# An antibody Fv against an HTH arsR-type domain-containing protein

Target, from Actinomycetes (possibly one domain of the full protein): MLPEPEVDEIELPAVLFALSDPFRLAIVSALRDGGERPSGELAGDTPKSTHSHHLRTLREAGVTRTRQVGTRCMISLRADALHARFPGLLDAVLTATPVTA

Starting Fv: VH: EVQLQESGPSLVKPSQTLSLTCSVTGDSVTNRRWSWIRKFPGNKLEYMGYIDRKGTTYYHPSLKSRISITRDTSKNQYYLQLNSVTTEDTATYYCASYGGEVWGAGTTVTVSS VL: DIVLTQSPATLSVTPGDSVSLSCRASQSVGNKFHWYQQKSHESPRLLIKYATALESGIPSRFSGSGSGTDFTLSINSVETEDFGMYFCQQRASKLFTFGGGTKLEIK

Folding the sequences together gives this model.
């Protein structure tokens, strides 16, 4: 498990900043149905260093969790934590975010 | 499952140091933040402090001059030391996870001559 | 220090009654606020985290509401196993503090 904030350390400004980028919103949207996805599956055409920075921004804000499996990183939403700290916020963001194929 | 169990003396004399051990099973002591909490006679709870994943500690200000929380990774334990105890330190002492999800059974410590 | 004031100190009720327990903070804690239950000779048990989020394994008859300074724990249709002490806790400052408790007892 890569470092992540405790639930009581998740703060609204950091979460809003993490969600304020179209690439990070696309990552969050891809995770909306639950479960884990490999980090490479979430990258699209984004350069590796830029994608790694996006994942770190989401993780350090408390939006996502990264679980290491060997050399792979599995990414998931911390939906329960976000719902506990900011009821309704994640749902509103996802409702406003188009679902893409 | 994470399980916590306190151990230590049930009787300590005034001016001595109270030393308690919390044994952690089901997780590594370095994977979570761990707390000490005590309950005085009369049902008053006091949060004494915690140790974080890096080993950094945070203490109740009224205890800061007397308290120490440490850990031993090889034994998978963390510890409470409370120096210069008085009868007012008589309480049931609990170890607990930082978030309060898991608690030990508690150990009653009496400070008496 | 953030002081938490719980009221009432004691509630006497019959099983099946619905009750509300109050906790007021001396300054805003946002939703960094928890409720615990402690029965005689047991350790505290986390019921509600972050004011409103039910802890896993806690019956749905328990609910929490409020934010900022005024918080309520509600028990819909009290069961015999619910009697005991209830404590609130704030976690907004690094000095976490508890309320003085409310005793829920059988009438």
């Amino acid at each position: 498990m890569l470092p992540e904030p405790e639930v009581d350390e998740i703060e609204l400004p950091a979460v809003l900043f993490a969600l304020s980028d179209p690439f990070r919103l696309a990552i969050v949207s891809a995770l909306r149905d639950g479960g884990e996805r490999p980090s490479g599956e979430l990258a699209g055409d984004t350069p590796k260093s830029t994608h790694s920075h996006h994942l770190r921004t989401l993780r350090e804000a408390g939006v996502t969790r990264t679980r290491q499996v060997g050399t792979r990183c599995m990414i998931s939403l911390r939906a329960d934590a976000l719902h506990a700290r900011f009821p309704g916020l994640l749902d509103a963001v996802l409702t406003a975010t188009p679902v893409t194929a | 499952e994470v399980q916590l169990q306190e151990s230590g003396p049930s009787l300590v004399k005034p001016s001595q140091t109270l030393s308690l051990t919390c044994s952690v099973t089901g997780d590594s002591v370095t994977n979570r933040r761990w707390s000490w909490i005590r309950k005085f006679p009369g049902n008053k709870l006091e949060y004494m402090g915690y140790i974080d994943r890096k080993g950094t500690t945070y203490y109740h200000p009224s205890l800061k001059s007397r308290i120490s929380i440490t850990r031993d990774t090889s034994k998978n334990q963390y510890y409470l030391q409370l120096n210069s105890v008085t009868t007012e330190d008589t309480a049931t002492y609990y170890c607990a996870s930082y978030g309060g999800e898991v608690w030990g059974a508690g150990t009653t410590v009496t400070v008496s001559s | 220090d953030i002081v938490l004031t719980q009221s009432p100190a004691t509630l006497s009720v019959t099983p099946g009654d619905s009750v509300s327990l109050s906790c007021r903070a001396s300054q805003s804690v946002g939703n960094k606020f928890h409720w615990y239950q402690q029965k005689s000779h047991e350790s505290p048990r986390l019921l509600i985290k972050y004011a409103t989020a039910l802890e896993s394994g806690i019956p749905s008859r328990f609910s929490g509401s409020g934010s900022g300074t005024d918080f309520t724990l509600s028990i819909n249709s009290v069961e015999t196993e619910d009697f005991g002490m209830y404590f609130c806790q704030q976690r907004a400052s690094k000095l976490f503090t508890f309320g003085g408790g409310t005793k829920l007892e059988i009438k």

## The site

The site combined an acidic stretch near the target's N-terminus (Glu4, Glu6, Val7, Asp8, Glu9 and Glu11) with a helical patch at Ala84 and Arg85. The antibody's heavy chain (HC) faced Glu6, Asp8 and Glu9, while its light chain (LC) reached from the acidic stretch across to the helical patch.

Residues marked HC or LC belong to the antibody, and unmarked ones to the target. Numbering is sequential along each chain and follows no antibody scheme. Each variant was built on and compared with the baseline, the best design up to that point. All structures and binding effects here are predictions, not measurements, and may be mistaken.

## Contacts around Asp8 and Glu6

The first variant, HC Tyr98→Thr + LC Lys32→Tyr, was predicted to be severely damaging. HC Tyr98, in CDR-H3, had rested against Asp8 and hydrogen-bonded to it. LC Lys32, in CDR-L1, had formed a salt bridge with Glu11 and a hydrogen bond to the Asp8 backbone, and lay against Arg85 despite their like charges. The variant could not be placed reliably on the target. Threonine may be too short to reach Asp8, and tyrosine has no charge to offer Glu11, but the effects of the two mutations could not be separated.

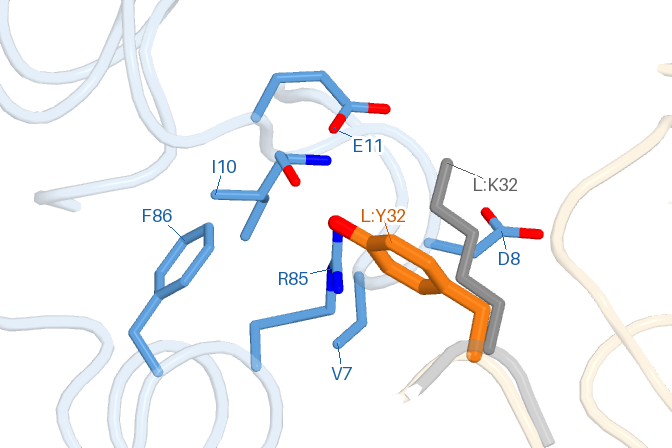
LC Lys32→Tyr laid onto the baseline pose near Asp8, Glu11 and Arg85, with the old side chain in gray, the new one in orange and target residues in blue. These views use one predicted model apiece and draw its polar contacts as dashes; the text goes by what most predictions agree on, which may be fewer bonds.

With LC Tyr50→Lys, predicted affinity was far lower. This CDR-L2 tyrosine had touched both halves of the site, lying against Val7, Asp8, Ala84 and Arg85 and hydrogen-bonding to the Asp8 backbone. No dependable binding mode emerged with lysine. A positive charge might seem suited to an acidic target, but a thin, flexible chain probably could not replace the broad ring.

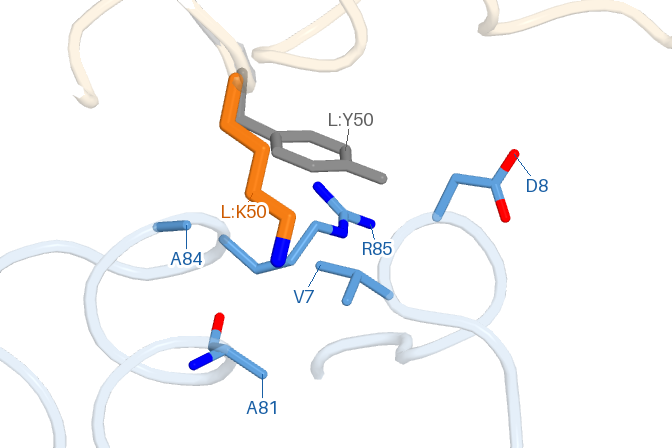
LC Tyr50→Lys overlaid on the baseline pose among Val7, Asp8, Ala84 and Arg85.

HC Arg53→Met was predicted to diminish binding sharply. The arginine, in CDR-H2, had formed a salt bridge with Glu6, and with methionine the modelled complex became uncertain. Methionine keeps much of the length but none of the charge, which suggests that filling the space was not enough.

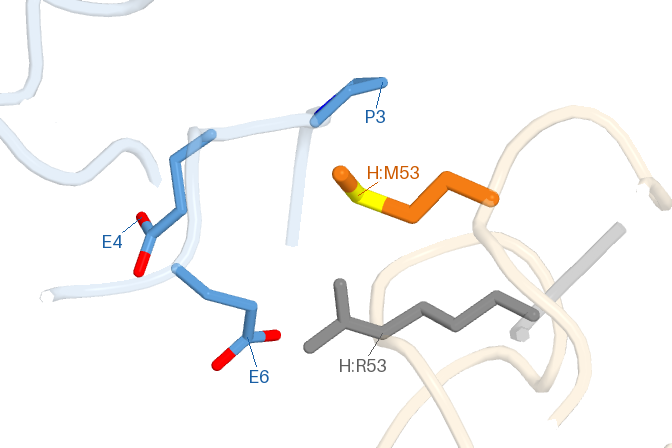
HC Arg53→Met beside Pro3, Glu4 and Glu6.

HC Arg53→Asn was also expected to give a much weaker binder, again without a trustworthy structure. Asparagine can donate hydrogen bonds, but it is short and neutral, so polarity alone seemed a poor substitute for the ion pair with Glu6.

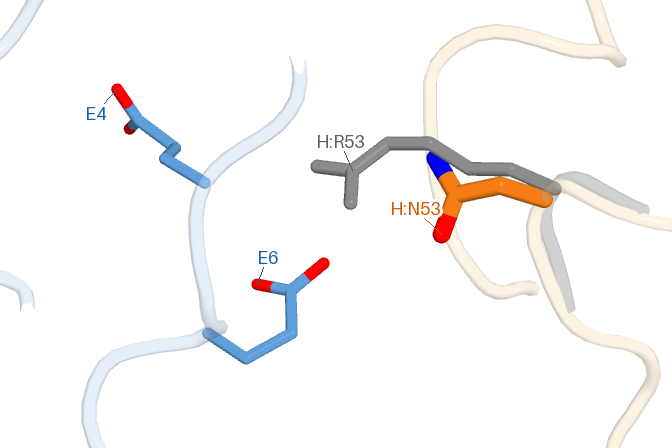
HC Arg53→Asn placed on the baseline pose near Glu4 and Glu6.

## The Ala84–Arg85 patch and its surroundings

Predicted affinity decreased steeply with LC Asn31→Glu. The CDR-L1 asparagine had hydrogen-bonded to the backbone of Ala84 and Arg85, and also to Arg85 itself. The variant's position on the target was left in doubt. Glutamate could in principle pair with Arg85, but it is longer than asparagine and cannot donate hydrogen bonds to backbone carbonyls, so losing the amide is a likely explanation.

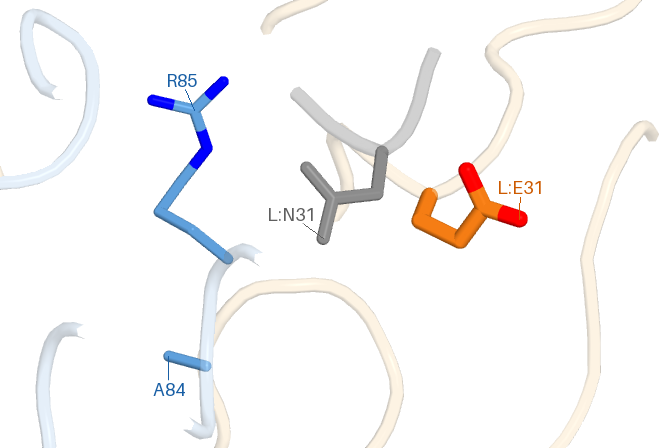
LC Asn31→Glu next to Ala84 and Arg85.

The combination HC Arg53→Tyr + LC Ala53→Gly was predicted to be highly damaging. It removed the charge that had paired with Glu6 and the CDR-L2 methyl group that had touched Ala84, and no convincing complex was found. The earlier HC Arg53 variants suggest that losing the charge could have been enough, which leaves the effect of the glycine unknown.

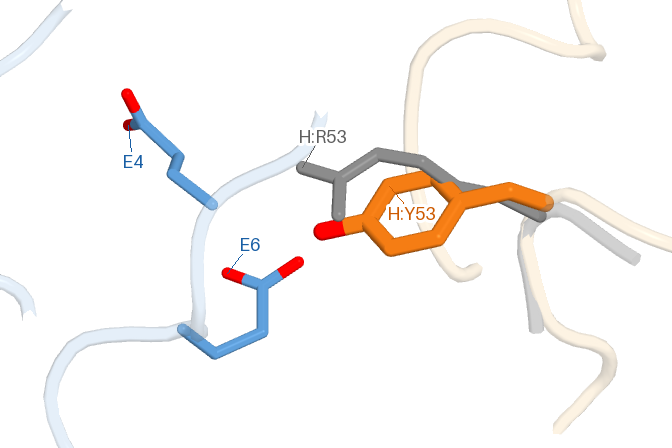
HC Arg53→Tyr superimposed on the baseline pose near Glu4 and Glu6.

LC Asn31→Gly gave lower predicted affinity, though the drop was smaller than with glutamate. Glycine made no lasting contact where asparagine had bonded to Ala84 and Arg85. Both results fit a role for the amide, with glutamate perhaps paying an extra price for its length and charge.

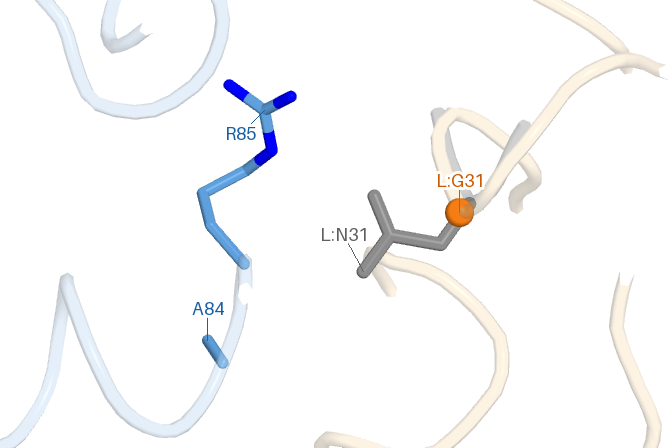
LC Asn31→Gly facing Ala84 and Arg85.

LC Tyr50→His was predicted to diminish binding greatly, and its placement on the target was unreliable. Histidine is aromatic and can form hydrogen bonds, but its ring is smaller and its reach shorter. It probably could not cover Val7, Asp8, Ala84 and Arg85 while also bonding to the Asp8 backbone.

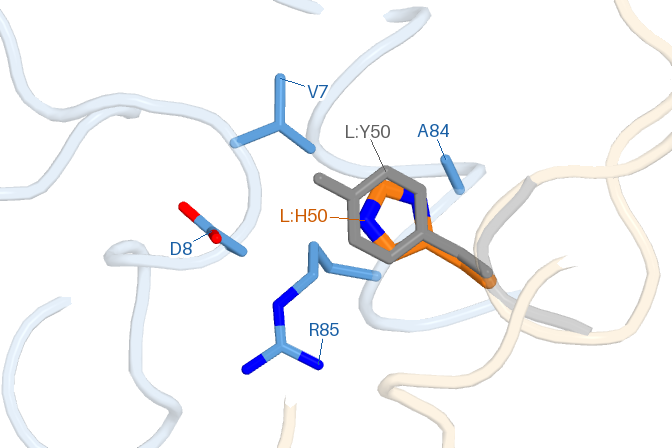
LC Tyr50→His laid onto the baseline pose with Val7, Asp8, Ala84 and Arg85.

## The CDR3 loops

LC Arg91→Pro was predicted to be tolerated, with essentially no change. This CDR-L3 arginine had only grazed Asp8, and proline made no consistent contact. The arginine apparently contributed little in that arrangement. With no gain from the mutation, the starting design remained the baseline.

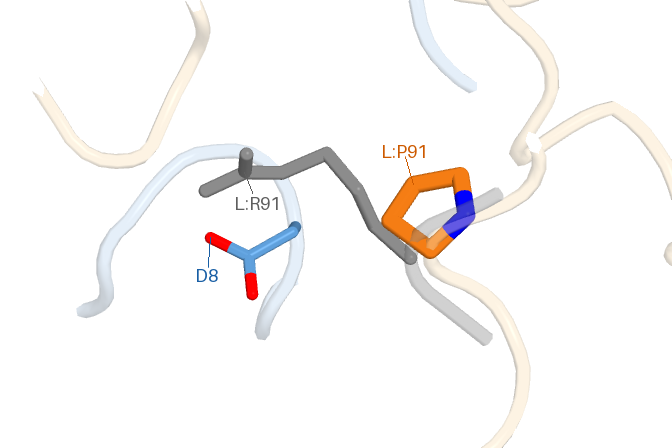
LC Arg91→Pro near Asp8.

HC Gly99→Asp was predicted to be advantageous and became the new baseline. Neither glycine nor aspartate at this CDR-H3 position held a contact with the target. The difference appeared on the other chain, where LC Arg91 now formed a salt bridge with Asp8. The aspartate may have helped orient that arginine or restricted the flexibility of its own loop. Either would be an indirect effect, which could explain how an added negative charge helped against an acidic site.

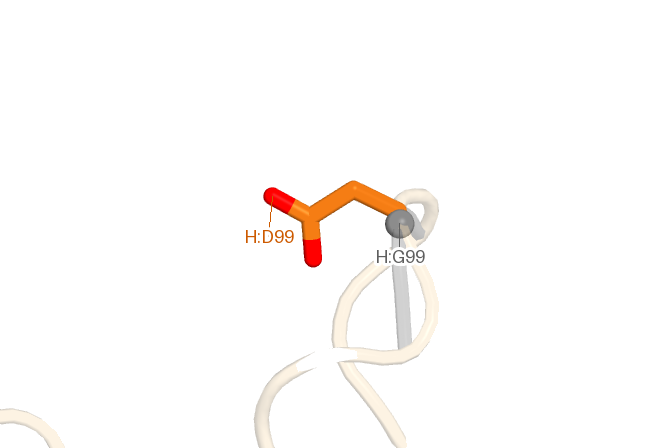
HC Gly99→Asp, with no target residue close enough to be drawn.

## CDR-L2, CDR-H1 and CDR-H2

On the new baseline, LC Tyr50→Leu was expected to make a far weaker binder. The tyrosine's contacts with both halves of the site gave way to an ill-defined complex. Leucine is hydrophobic but has neither a flat ring nor a hydroxyl, so nonpolar bulk alone seemed insufficient.

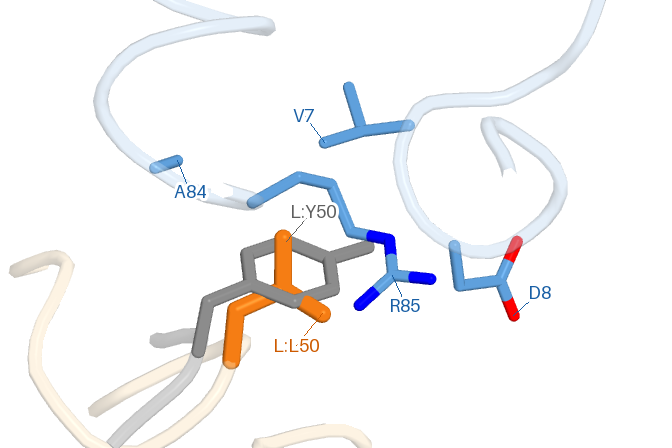
LC Tyr50→Leu among Val7, Asp8, Ala84 and Arg85.

Predicted affinity decreased with LC Thr52→Val. The CDR-L2 threonine had only brushed Pro87, and valine kept no regular contact with the target. Elsewhere, LC Lys32 stopped packing against Arg85. Since the mutation swaps a hydroxyl for a methyl at nearly constant size, the hydroxyl may have helped hold the neighbouring loops in place, although the contacts did not establish this.

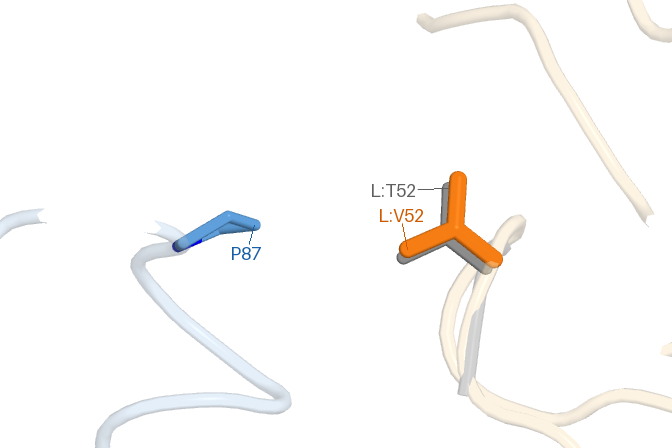
LC Thr52→Val beside Pro87.

HC Arg33→Lys was predicted to boost binding, and it joined HC Asp99 in the baseline. The CDR-H1 arginine had lain against Glu6 and formed salt bridges with Glu6 and Glu9. Lysine kept the packing and the Glu9 bridge but gave up the bridge to Glu6, so the contacts alone did not explain the gain. Possibly the smaller charged group fitted more easily, with HC Arg53 still there to pair with Glu6.

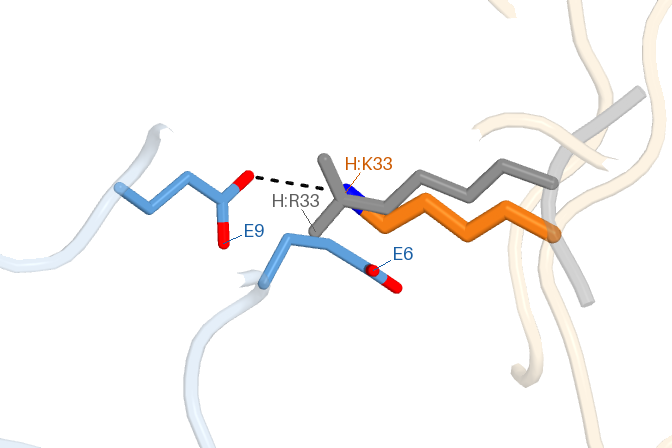
HC Arg33→Lys with Glu6 and Glu9.

LC Tyr50→Asp was predicted to be very damaging, and no credible binding mode was obtained. Aspartate offers little of the surface that tyrosine had spread across Val7, Asp8, Ala84 and Arg85. Its negative charge near Asp8 may have added to the problem.

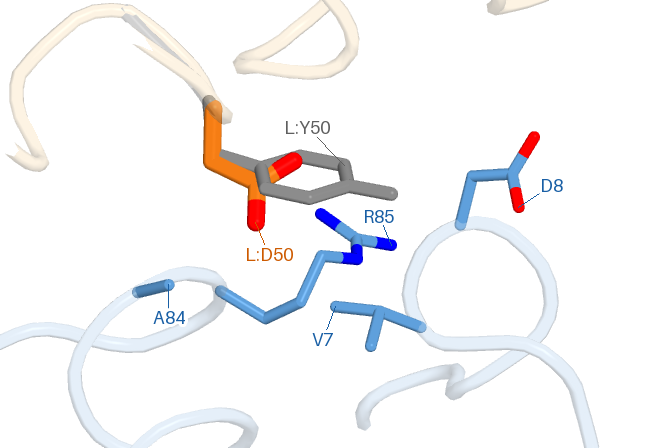
LC Tyr50→Asp overlaid on the baseline pose near Val7, Asp8, Ala84 and Arg85.

Predicted affinity was likewise much lower for LC Tyr50→Glu, whose complex was also uncertain. Neither the extra length nor the chance of pairing with Arg85 made up for the tyrosine. Basic, acidic, aliphatic and smaller aromatic replacements had all fared poorly, which points to tyrosine's particular combination of shape and hydrogen bonding.

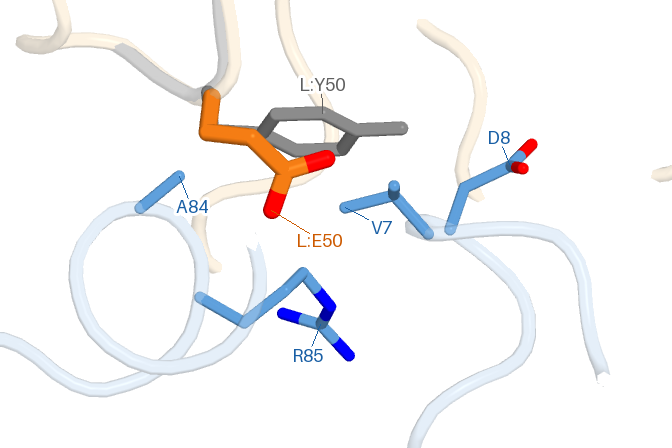
LC Tyr50→Glu placed on the baseline pose near Val7, Asp8, Ala84 and Arg85.

HC Tyr58→Phe + LC Ala53→Thr was expected to be a stronger binder, and both mutations were carried forward. HC position 58, in CDR-H2, had no persistent target contact before or after losing its hydroxyl. LC Thr53 rested against Ala84, as the alanine had. The larger side chain may have fitted more snugly, but the contacts showed no clear cause, and neither mutation was tested alone.

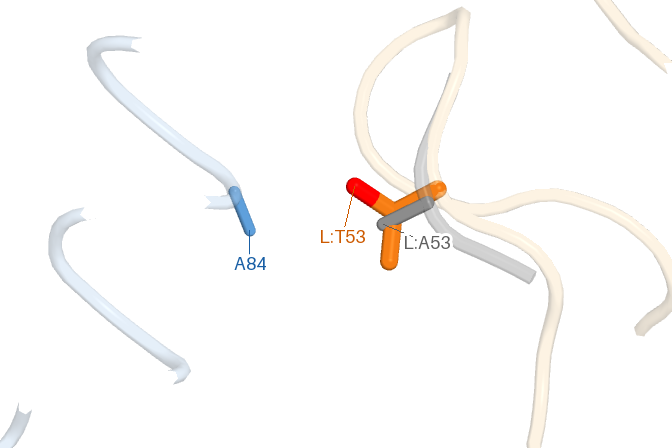
LC Ala53→Thr against Ala84.

## The whole interface

The best design overall carried HC Arg33→Lys + HC Tyr58→Phe + HC Gly99→Asp + LC Ala53→Thr. Its predicted affinity was far higher than that of the starting Fv, and its interface was modelled with confidence. Besides the salt bridge between LC Arg91 and Asp8, it showed new packing of HC Tyr98 against Glu6 and of LC Lys32 against Asp8.

Final Fv: VH: EVQLQESGPSLVKPSQTLSLTCSVTGDSVTNRKWSWIRKFPGNKLEYMGYIDRKGTTFYHPSLKSRISITRDTSKNQYYLQLNSVTTEDTATYYCASYDGEVWGAGTTVTVSS VL: DIVLTQSPATLSVTPGDSVSLSCRASQSVGNKFHWYQQKSHESPRLLIKYATTLESGIPSRFSGSGSGTDFTLSINSVETEDFGMYFCQQRASKLFTFGGGTKLEIK

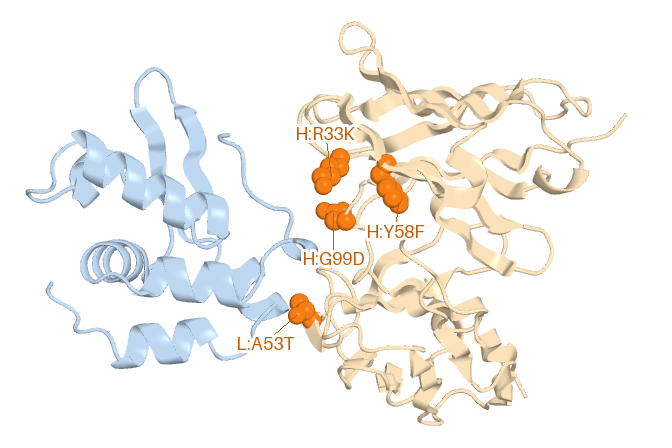
The final complex, with the target in pale blue, the antibody in pale orange and the side chains that differ from the start as orange spheres.

## What this target wants from a binder

The predictions favor positive side chains along the acidic stretch: arginine at HC 53 for Glu6, lysine over arginine at HC 33 for Glu9, and an LC Arg91 positioned to pair with Asp8. They also support keeping LC Lys32 for Glu11 and HC Tyr98 for Asp8, although those two were only changed together.

Where the acidic stretch meets the helical patch, the predictions strongly favor tyrosine at LC 50, with asparagine at LC 31 to hydrogen-bond to Ala84 and Arg85. Around this core they favor aspartate at HC 99 and threonine at LC 52, both probably acting indirectly. Threonine at LC 53 and phenylalanine at HC 58 are supported only as a pair.

The changes to avoid, by these predictions, are replacing LC Tyr50, neutralizing HC Arg53, removing the LC Asn31 amide or the LC Thr52 hydroxyl, and putting an acid at LC 31 or LC 50 simply because Arg85 is nearby.